A proline in a loop just ahead of a short strand is the landmark of this site on a STAS domain-containing protein from Pseudomonadota. The binder is a nanobody, and both chains are numbered sequentially, without an antibody numbering scheme. All structures and outcomes here are predictions from a model, plausible but untested.

Target: MRLASHLDLGAAAPLLAEFKRARRQPIEVDASAVERIGGLCLQALLAAEATWRADSVPFRIVQPSQSFVEALRLAGAESILMPEATQ

Starting nanobody: QVQLVESGGGLVQAGGSLRLSCAASGATSSISSMTWFRQAPGKEREFVAAVFLRSGSITYLPSVKGRFTISRDNAKNTVYLQMSSLKPEDTAVYYCGGLVYSSSTGTIRDDYWGQGTQVTVSS

Structure prediction before any mutation:
């Protein structure tokens, strides 16, 4: 699954629909194209991680852009969404 | 569009081994991951092992790590689950699942499930 470059308010509903379609299957979320992420899309990612964790199915963010990592750090979400990247 | 067919199930004694196969047919070039699940009677389906075809990453359910090995044969579009040191609690119907991405957008288009193969481990 590849994230769009601009994850603004208008991207939140399509993003949630993709997670709903893939539910109960392992997922790698490619964040390489991300230039901006808004609060609603960030909440969608957190909700997806929690759903996959509750289902005991692997969820991973891969190839994160610098902008994506910075946004996660500013929101305090890096340890939740990318636990392998934190020490 | 994509069909997944499992095979290789059967009856085996505890401590024994089986090799399951999941053969994919149809529009297989867009498959991004192939996954084994299992469902025991009266229980919810659980994840067992997955391979992500683009990255090559492999993940296992902790209780099967070291006993089960997932592998693939890209020429045959087939994923295998080699099961060893089998226990009665491994008794279940084993299912193969897969995700298909849009080649142009990388968004998730479809998910697919096989019909399952029975594995029975007797003590």
């Amino acid at each position: 699954m590849r994230l769009a470059s601009h994850l603004d308010l208008g991207a939140a509903a399509p993003l949630l629909a993709e997670f709903k379609r893939a539910r109960r299957q392992p997922i790698e979320v490619d964040a390489s194209a991300v230039e901006r992420i808004g609060g609603l899309c960030l909440q969608a990612l957190l909700a997806a991680e929690a759903t996959w964790r509750a289902d005991s199915v692997p969820f991973r963010i891969v190839q994160p852009s610098q902008s994506f990592v910075e946004a996660l750090r500013l929101a305090g979400a890096e340890s939740i969404l990318m636990p392998e990247a934190t020490q | 569009q994509v069909q997944l067919v499992e095979s290789g199930g059967g009856l085996v004694q505890a401590g024994g081994s089986l090799r399951l196969s999941c053969a994919a047919s149809g529009a297989t070039s867009s498959i991004s991951s192939m996954t084994w699940f299992r469902q025991a009677p009266g229980k919810e389906r659980e994840f067992v092992a997955a391979v992500f075809l683009r990255s090559g990453s492999i993940t296992y359910l902790p209780s099967v790590k070291g006993r089960f090995t997932i592998s693939r044969d890209n020429a045959k579009n087939t994923v295998y689950l080699q099961m060893s040191s089998l226990k009665p609690e491994d008794t279940a119907v084993y299912y193969c699942g897969g995700l298909v991405y849009s080649s142009s957008t990388g968004t998730i288009r479809d998910d697919y499930w096989g019909q399952g193969t029975q594995v029975t481990v007797s003590s």

That proline, the target's P26, starts out surrounded by the binder's T35, F47, A50 and F52. CDR2 reaches the target's E28, while CDR3 runs past its M1, R2, helix residues E18, R21 and A22, and loop residue Q25. Each mutant is compared with the template, the best design so far. Edits are always in the binder.

## Mutant 1: S33N

S33 in CDR1 only grazes the target's P26. With asparagine there, computed binding goes up, and the mutant becomes the template. N33 lightly touches the target's Q25 and P26. Its longer polar side chain may fill the gap better, though such faint contacts do not establish a reason.

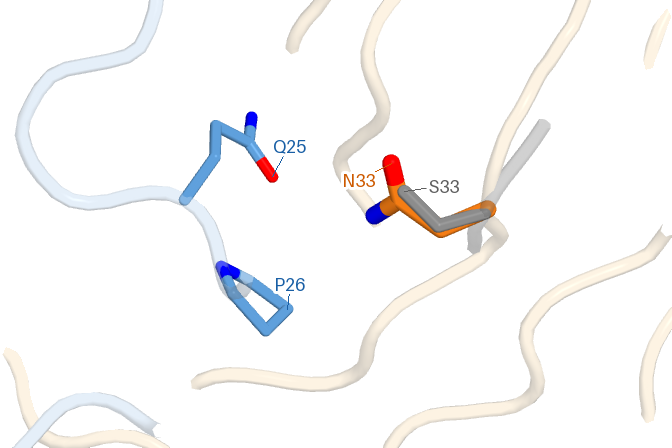
S33N beside the target's Q25 and P26, with the old side chain gray, the new one orange and target residues blue. The close-ups each come from a single predicted structure, whose polar contacts are dashed; some don't hold up in repeat predictions, and the text doesn't count them.

## Mutant 2: F52G and Y112R

F52 in CDR2 lies against the target's P26, I27 and E28, and Y112 in CDR3 brushes its Q25. Computed binding goes down sharply, and the model cannot place the binder reliably. Stripping the ring from position 52 plausibly removes a broad packing surface, but the new charge at 112 could also be responsible.

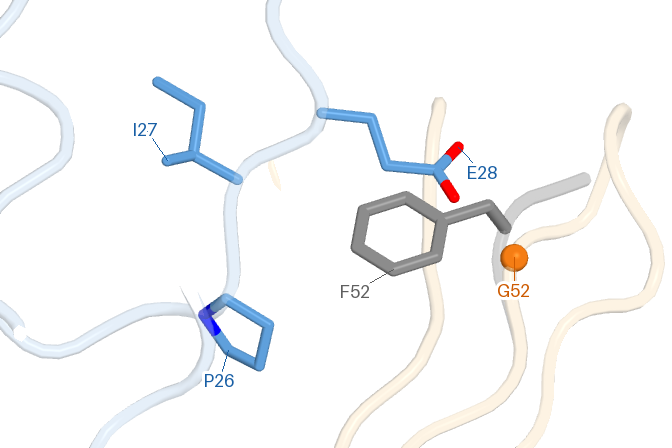
F52G with the target's P26, I27 and E28.

## Mutant 3: S104R

S104 in CDR3 hydrogen-bonds through its backbone to the target's R2. The edit leaves computed binding about level, so the template stays. R104 makes only glancing contact with R2, suggesting that the original bond matters little on its own.

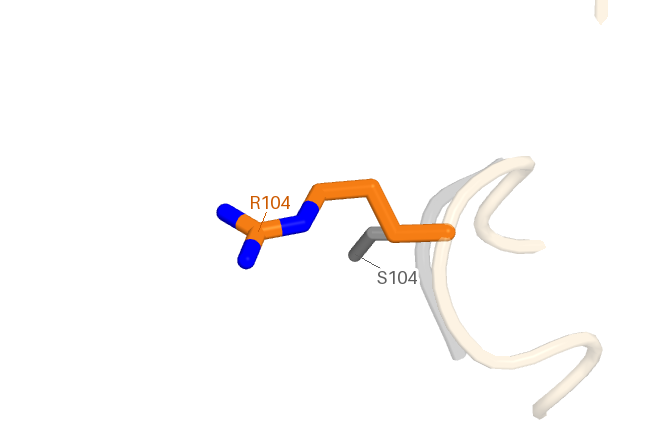
S104R, with no target residue near enough to be drawn.

## Mutant 4: T59Q and T105E

T59 in CDR2 rests on the target's P58, and the backbone of T105 in CDR3 bonds to its R2. Computed binding hardly moves, and neither edit is kept. Q59 still rests on P58, while E105 skims the target's M1 and R2 without forming a salt bridge. The binder's G98 loses its backbone bond to the target's Q25, at no evident net cost.

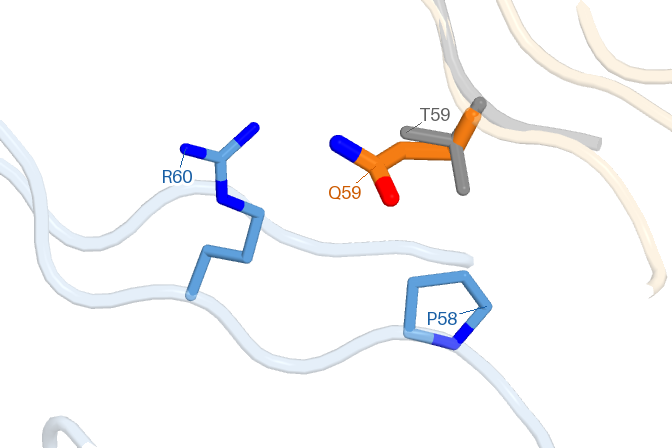
T59Q near the target's P58 and R60.

## Mutant 5: I108V and D111A

In CDR3, I108 packs against the target's M1 and A22 and makes backbone hydrogen bonds to its E18 and R21. D111 just reaches the target's R21 and Q25. Together the edits send computed binding up, and both enter the template.

V108 and A111 keep the contacts of their predecessors. Elsewhere, N33 now bonds to the backbone of the target's P26 and the backbone of Y112 to Q25, while the binder's F37 leaves Q25. The smaller side chains may let the binder settle differently, but neither edit can be credited alone.

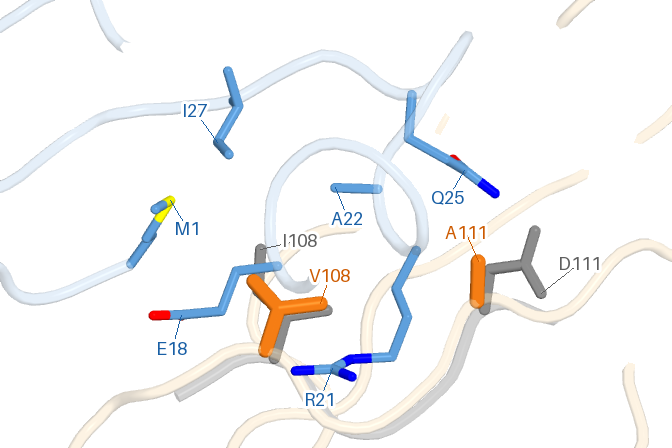
I108V and D111A among the target's M1, E18, R21, A22, Q25 and I27.

## Mutant 6: N33V

N33 hydrogen-bonds to the backbone of the target's P26. With valine, computed binding goes down a long way, and no dependable pose emerges. Valine's side chain cannot form that bond, and its branch may crowd a spot that accepts the polar serine and asparagine.

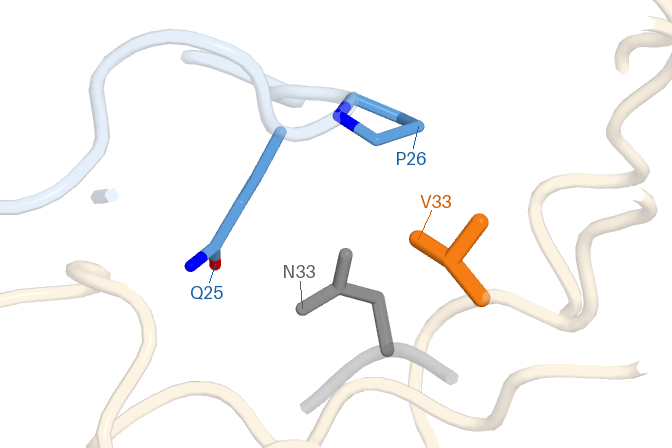
N33V next to the target's Q25 and P26.

## Mutant 7: V108P

V108 sits against the target's M1 and A22, with its backbone bonded to E18 and R21. Proline brings computed binding down. P108 packs against M1, E18 and A22 and keeps the bond to R21, but loses the one to E18, probably because proline has no backbone NH to donate. The binder's F37 also parts from the target's R24, and S104 loses its bond to R2.

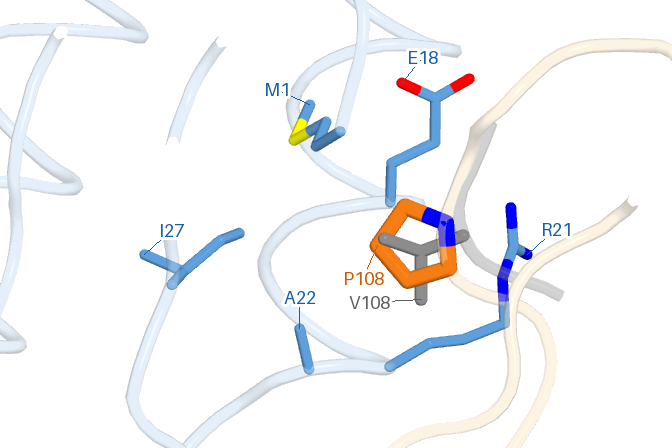
V108P with the target's M1, E18, R21, A22 and I27.

## Mutant 8: R109Y

R109 in CDR3 has only a marginal contact with the target's R21. Computed binding is essentially unchanged, and the edit is dropped. Y109 is just as peripheral, so the choice between a charge and a ring seems to matter little here.

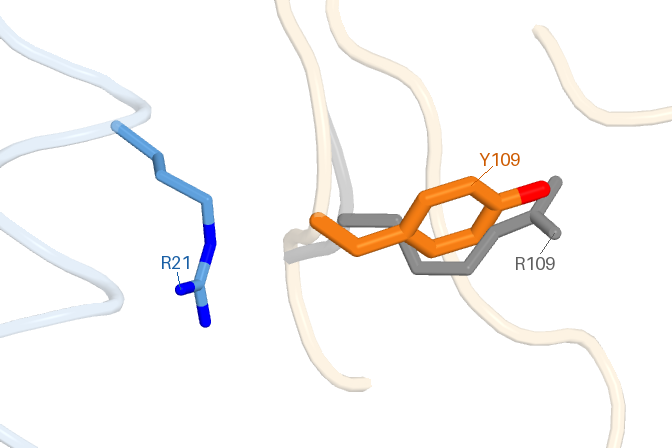
R109Y near the target's R21.

## Mutant 9: G97R and Y112L

G97, at the base of CDR3, grazes the target's Q25, to which the backbone of Y112 is bonded. Computed binding goes down steeply. R97 bonds to the backbone of the target's R23 and, through its own backbone, to Q25, but L112 has no stable contact. Backbone bonds from the binder's G98 to Q25, and from S104 and T105 to the target's R2, also disappear. Either edit may have shifted CDR3.

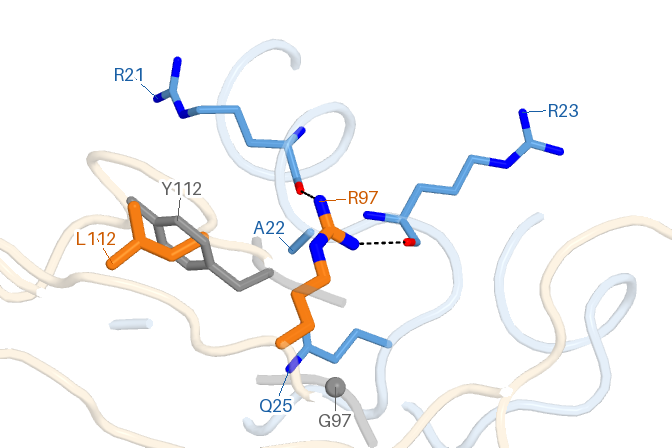
G97R and Y112L with the target's R21, A22, R23 and Q25.

## Mutant 10: S55G and A111V

S55 in CDR2 hydrogen-bonds to the target's E28, and A111 lightly touches its R21 and Q25. For this pair, computed binding goes down. G55, lacking a hydroxyl, lets go of E28. V111 packs against Q25, but the binder's G98 loses its backbone bond there. The missing hydroxyl and the extra bulk are both possible causes.

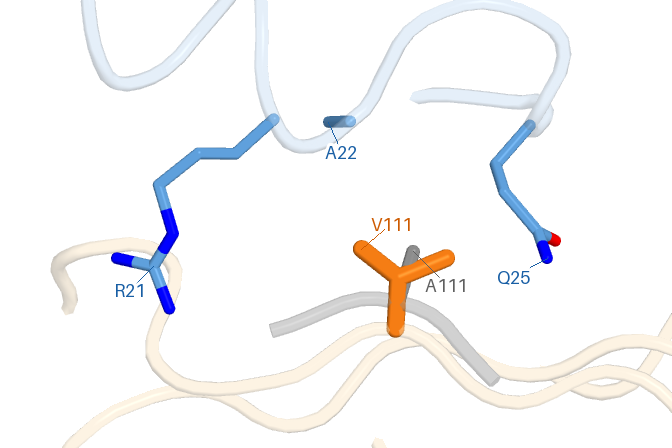
A111V beside the target's R21, A22 and Q25.

## Mutant 11: N33W

Tryptophan replaces the asparagine that bonds to the backbone of the target's P26. Computed binding goes down heavily, leaving the binder's placement uncertain. The indole is probably too large for this spot. Taken with valine, it suggests that position 33 needs a compact polar side chain.

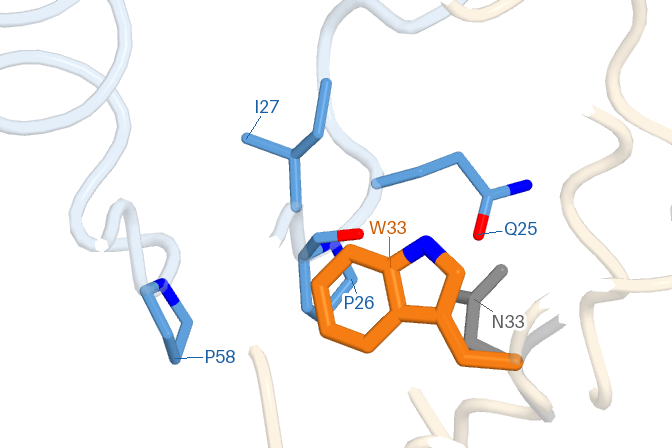
N33W laid onto the earlier design's pose, with the target's Q25, P26, I27 and P58.

## Mutant 12: G97N

G97 makes only faint contact with the target's Q25. With this edit alone, computed binding goes down. N97 gains a hydrogen bond to Q25, and V108 packs against the target's R21. However, G98 loses its backbone bond to Q25, L99 leaves the target's A22, and F37 leaves its R24. As with arginine, a side chain at 97 seems to gain a bond while unsettling its neighbours.

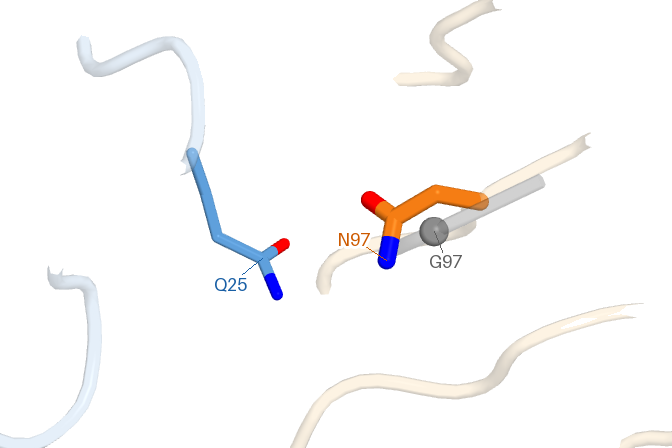
G97N next to the target's Q25.

## Mutant 13: Y101D

Y101 in CDR3 packs against the target's M1 and hydrogen-bonds to its backbone. Aspartate takes computed binding up, and this mutant is the new template. D101 scarcely reaches M1, so the contacts do not explain the gain. The tyrosine's interactions appear dispensable.

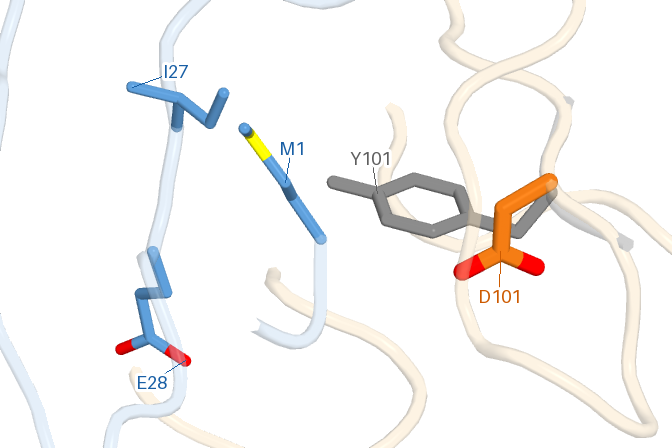
Y101D with the target's M1, I27 and E28.

## Mutant 14: V108E

V108 lies against the target's M1 and A22 and holds E18 and R21 through its backbone. Here computed binding goes down by a wide margin. E108 finds no lasting contact, S104 and T105 lose their bonds to the target's R2, and T107 leaves E18. A new salt bridge from the binder's D110 to R21 does not compensate. A carboxylate probably suits neither the nonpolar patch nor the nearby acidic E18.

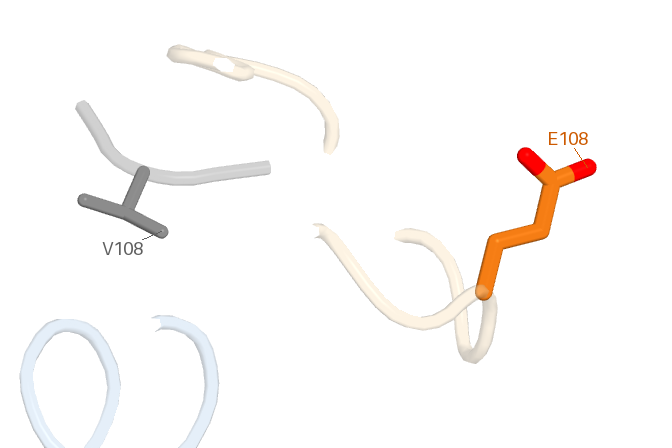
V108E, with the old binder laid onto the new pose and no target residue close enough to be drawn.

## Mutant 15: S57N and L99M

S57 in CDR2 bonds to the target's E28, and L99 in CDR3 packs against its A22 and Q25. Computed binding goes down, so the template stands. N57 keeps the bond and adds packing on E28, and V108 gains contact with the target's R21, but M99 holds only A22. Leucine's branched shape may fit better, though the two edits are not separated.

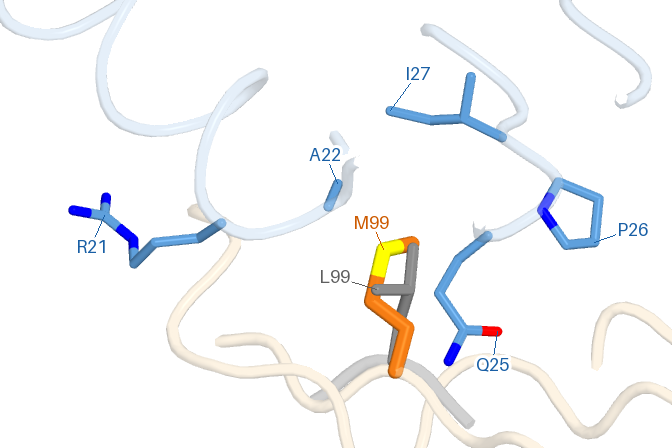
L99M among the target's R21, A22, Q25, P26 and I27.

## Mutant 16: S55T and Y112D

S55 bonds to the target's E28, and the backbone of Y112 to its Q25. The result is a large step down in computed binding. T55 still bonds to E28 and also packs against it, whereas D112 disengages. T105 and G106 lose their backbone bonds to the target's R2, V108 loses its bond to R21, and the binder's R54 comes close to the like-charged R2. Tyrosine at 112 may support CDR3, but it is never replaced alone.

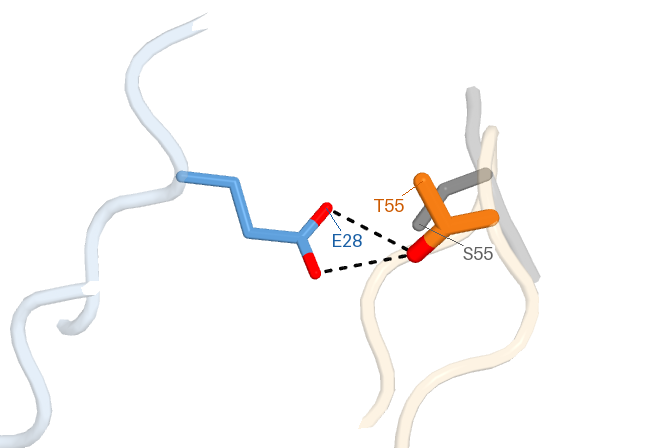
S55T at the target's E28.

## Mutant 17: F52I and G106Y

F52 covers the target's P26, I27 and E28, while G106 in CDR3 pairs backbone to backbone with its R2. Computed binding goes down markedly. I52 reaches only E28. Y106 keeps the backbone bond and packs against R2, but S104 and T105 lose their bonds to it. Lost aromatic coverage of P26 would fit mutant 2 as well, although bulk at 106 may contribute.

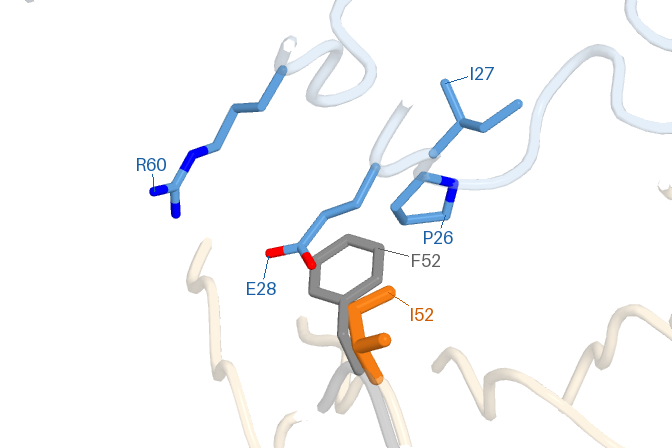
F52I with the target's P26, I27, E28 and R60.

## Mutant 18: G98F and D101V

In CDR3, G98 now only brushes the target's Q25, and D101 its M1. Computed binding goes up, and both edits are kept. F98 and V101 touch those residues just as lightly. L99 trades packing on Q25 for a backbone bond to it, V108 adds packing on the target's E18, and R54 approaches the like-charged R2. The benefit may come indirectly from the shape of CDR3, and cannot be assigned to either edit.

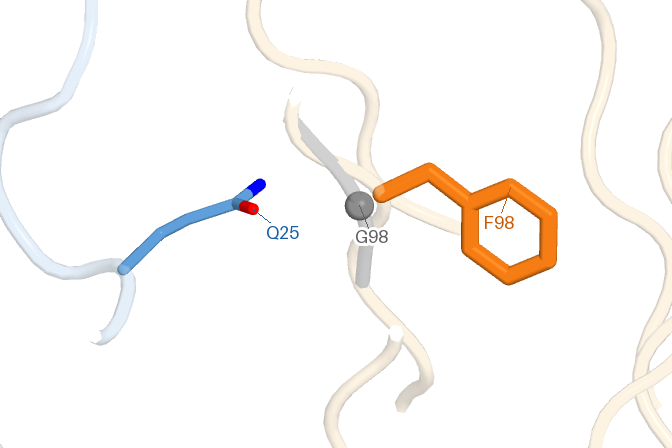
G98F beside the target's Q25.

## What the target wants

Mutant 18 is the best design overall, carrying S33N, G98F, Y101V, I108V and D111A relative to the start. Its computed binding is far above the starting nanobody's, and its interface is predicted with confidence.

Final nanobody: QVQLVESGGGLVQAGGSLRLSCAASGATSSISNMTWFRQAPGKEREFVAAVFLRSGSITYLPSVKGRFTISRDNAKNTVYLQMSSLKPEDTAVYYCGFLVVSSSTGTVRDAYWGQGTQVTVSS

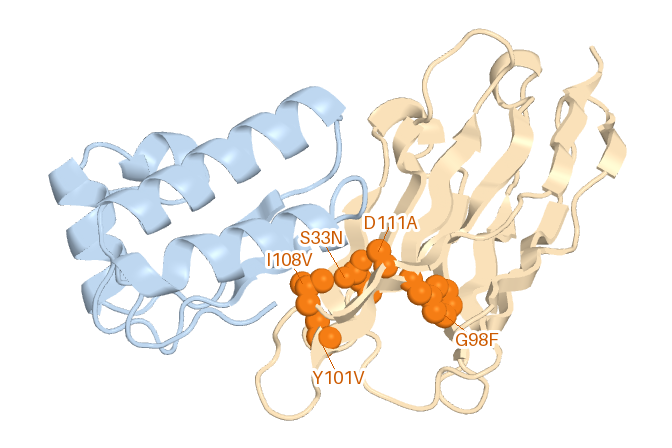
The final complex, with the target pale blue, the binder pale orange and side chains that differ from the start as orange spheres.

The predictions favor enclosing the target's P26 with the binder's T35, F47, A50 and an aromatic F52, alongside a compact polar N33 that bonds to its backbone. Polar CDR2 residues meet the target's strands: S55 bonds to E28, T59 bonds to R60, and R54 forms a salt bridge with D30. The framework's F37 and W113 pack against the target's R24, and W113 against Q25 too.

In CDR3, they favor a modest hydrophobic residue with a free backbone NH at 108, where valine fits against the target's M1, E18, R21 and A22. Backbone bonds matter alongside packing, with G106 meeting the target's R2, and L99 and Y112 its Q25. Binder positions 104 and 109 tolerate the changes tried, and 101 needs no large ring.

The predictions argue against valine or tryptophan at 33, proline or glutamate at 108, and added side chains at 97. Replacing F52 or Y112 also looks risky, though that evidence comes only from paired edits. An extra contact is not enough to raise computed binding, particularly when neighbouring ones are lost.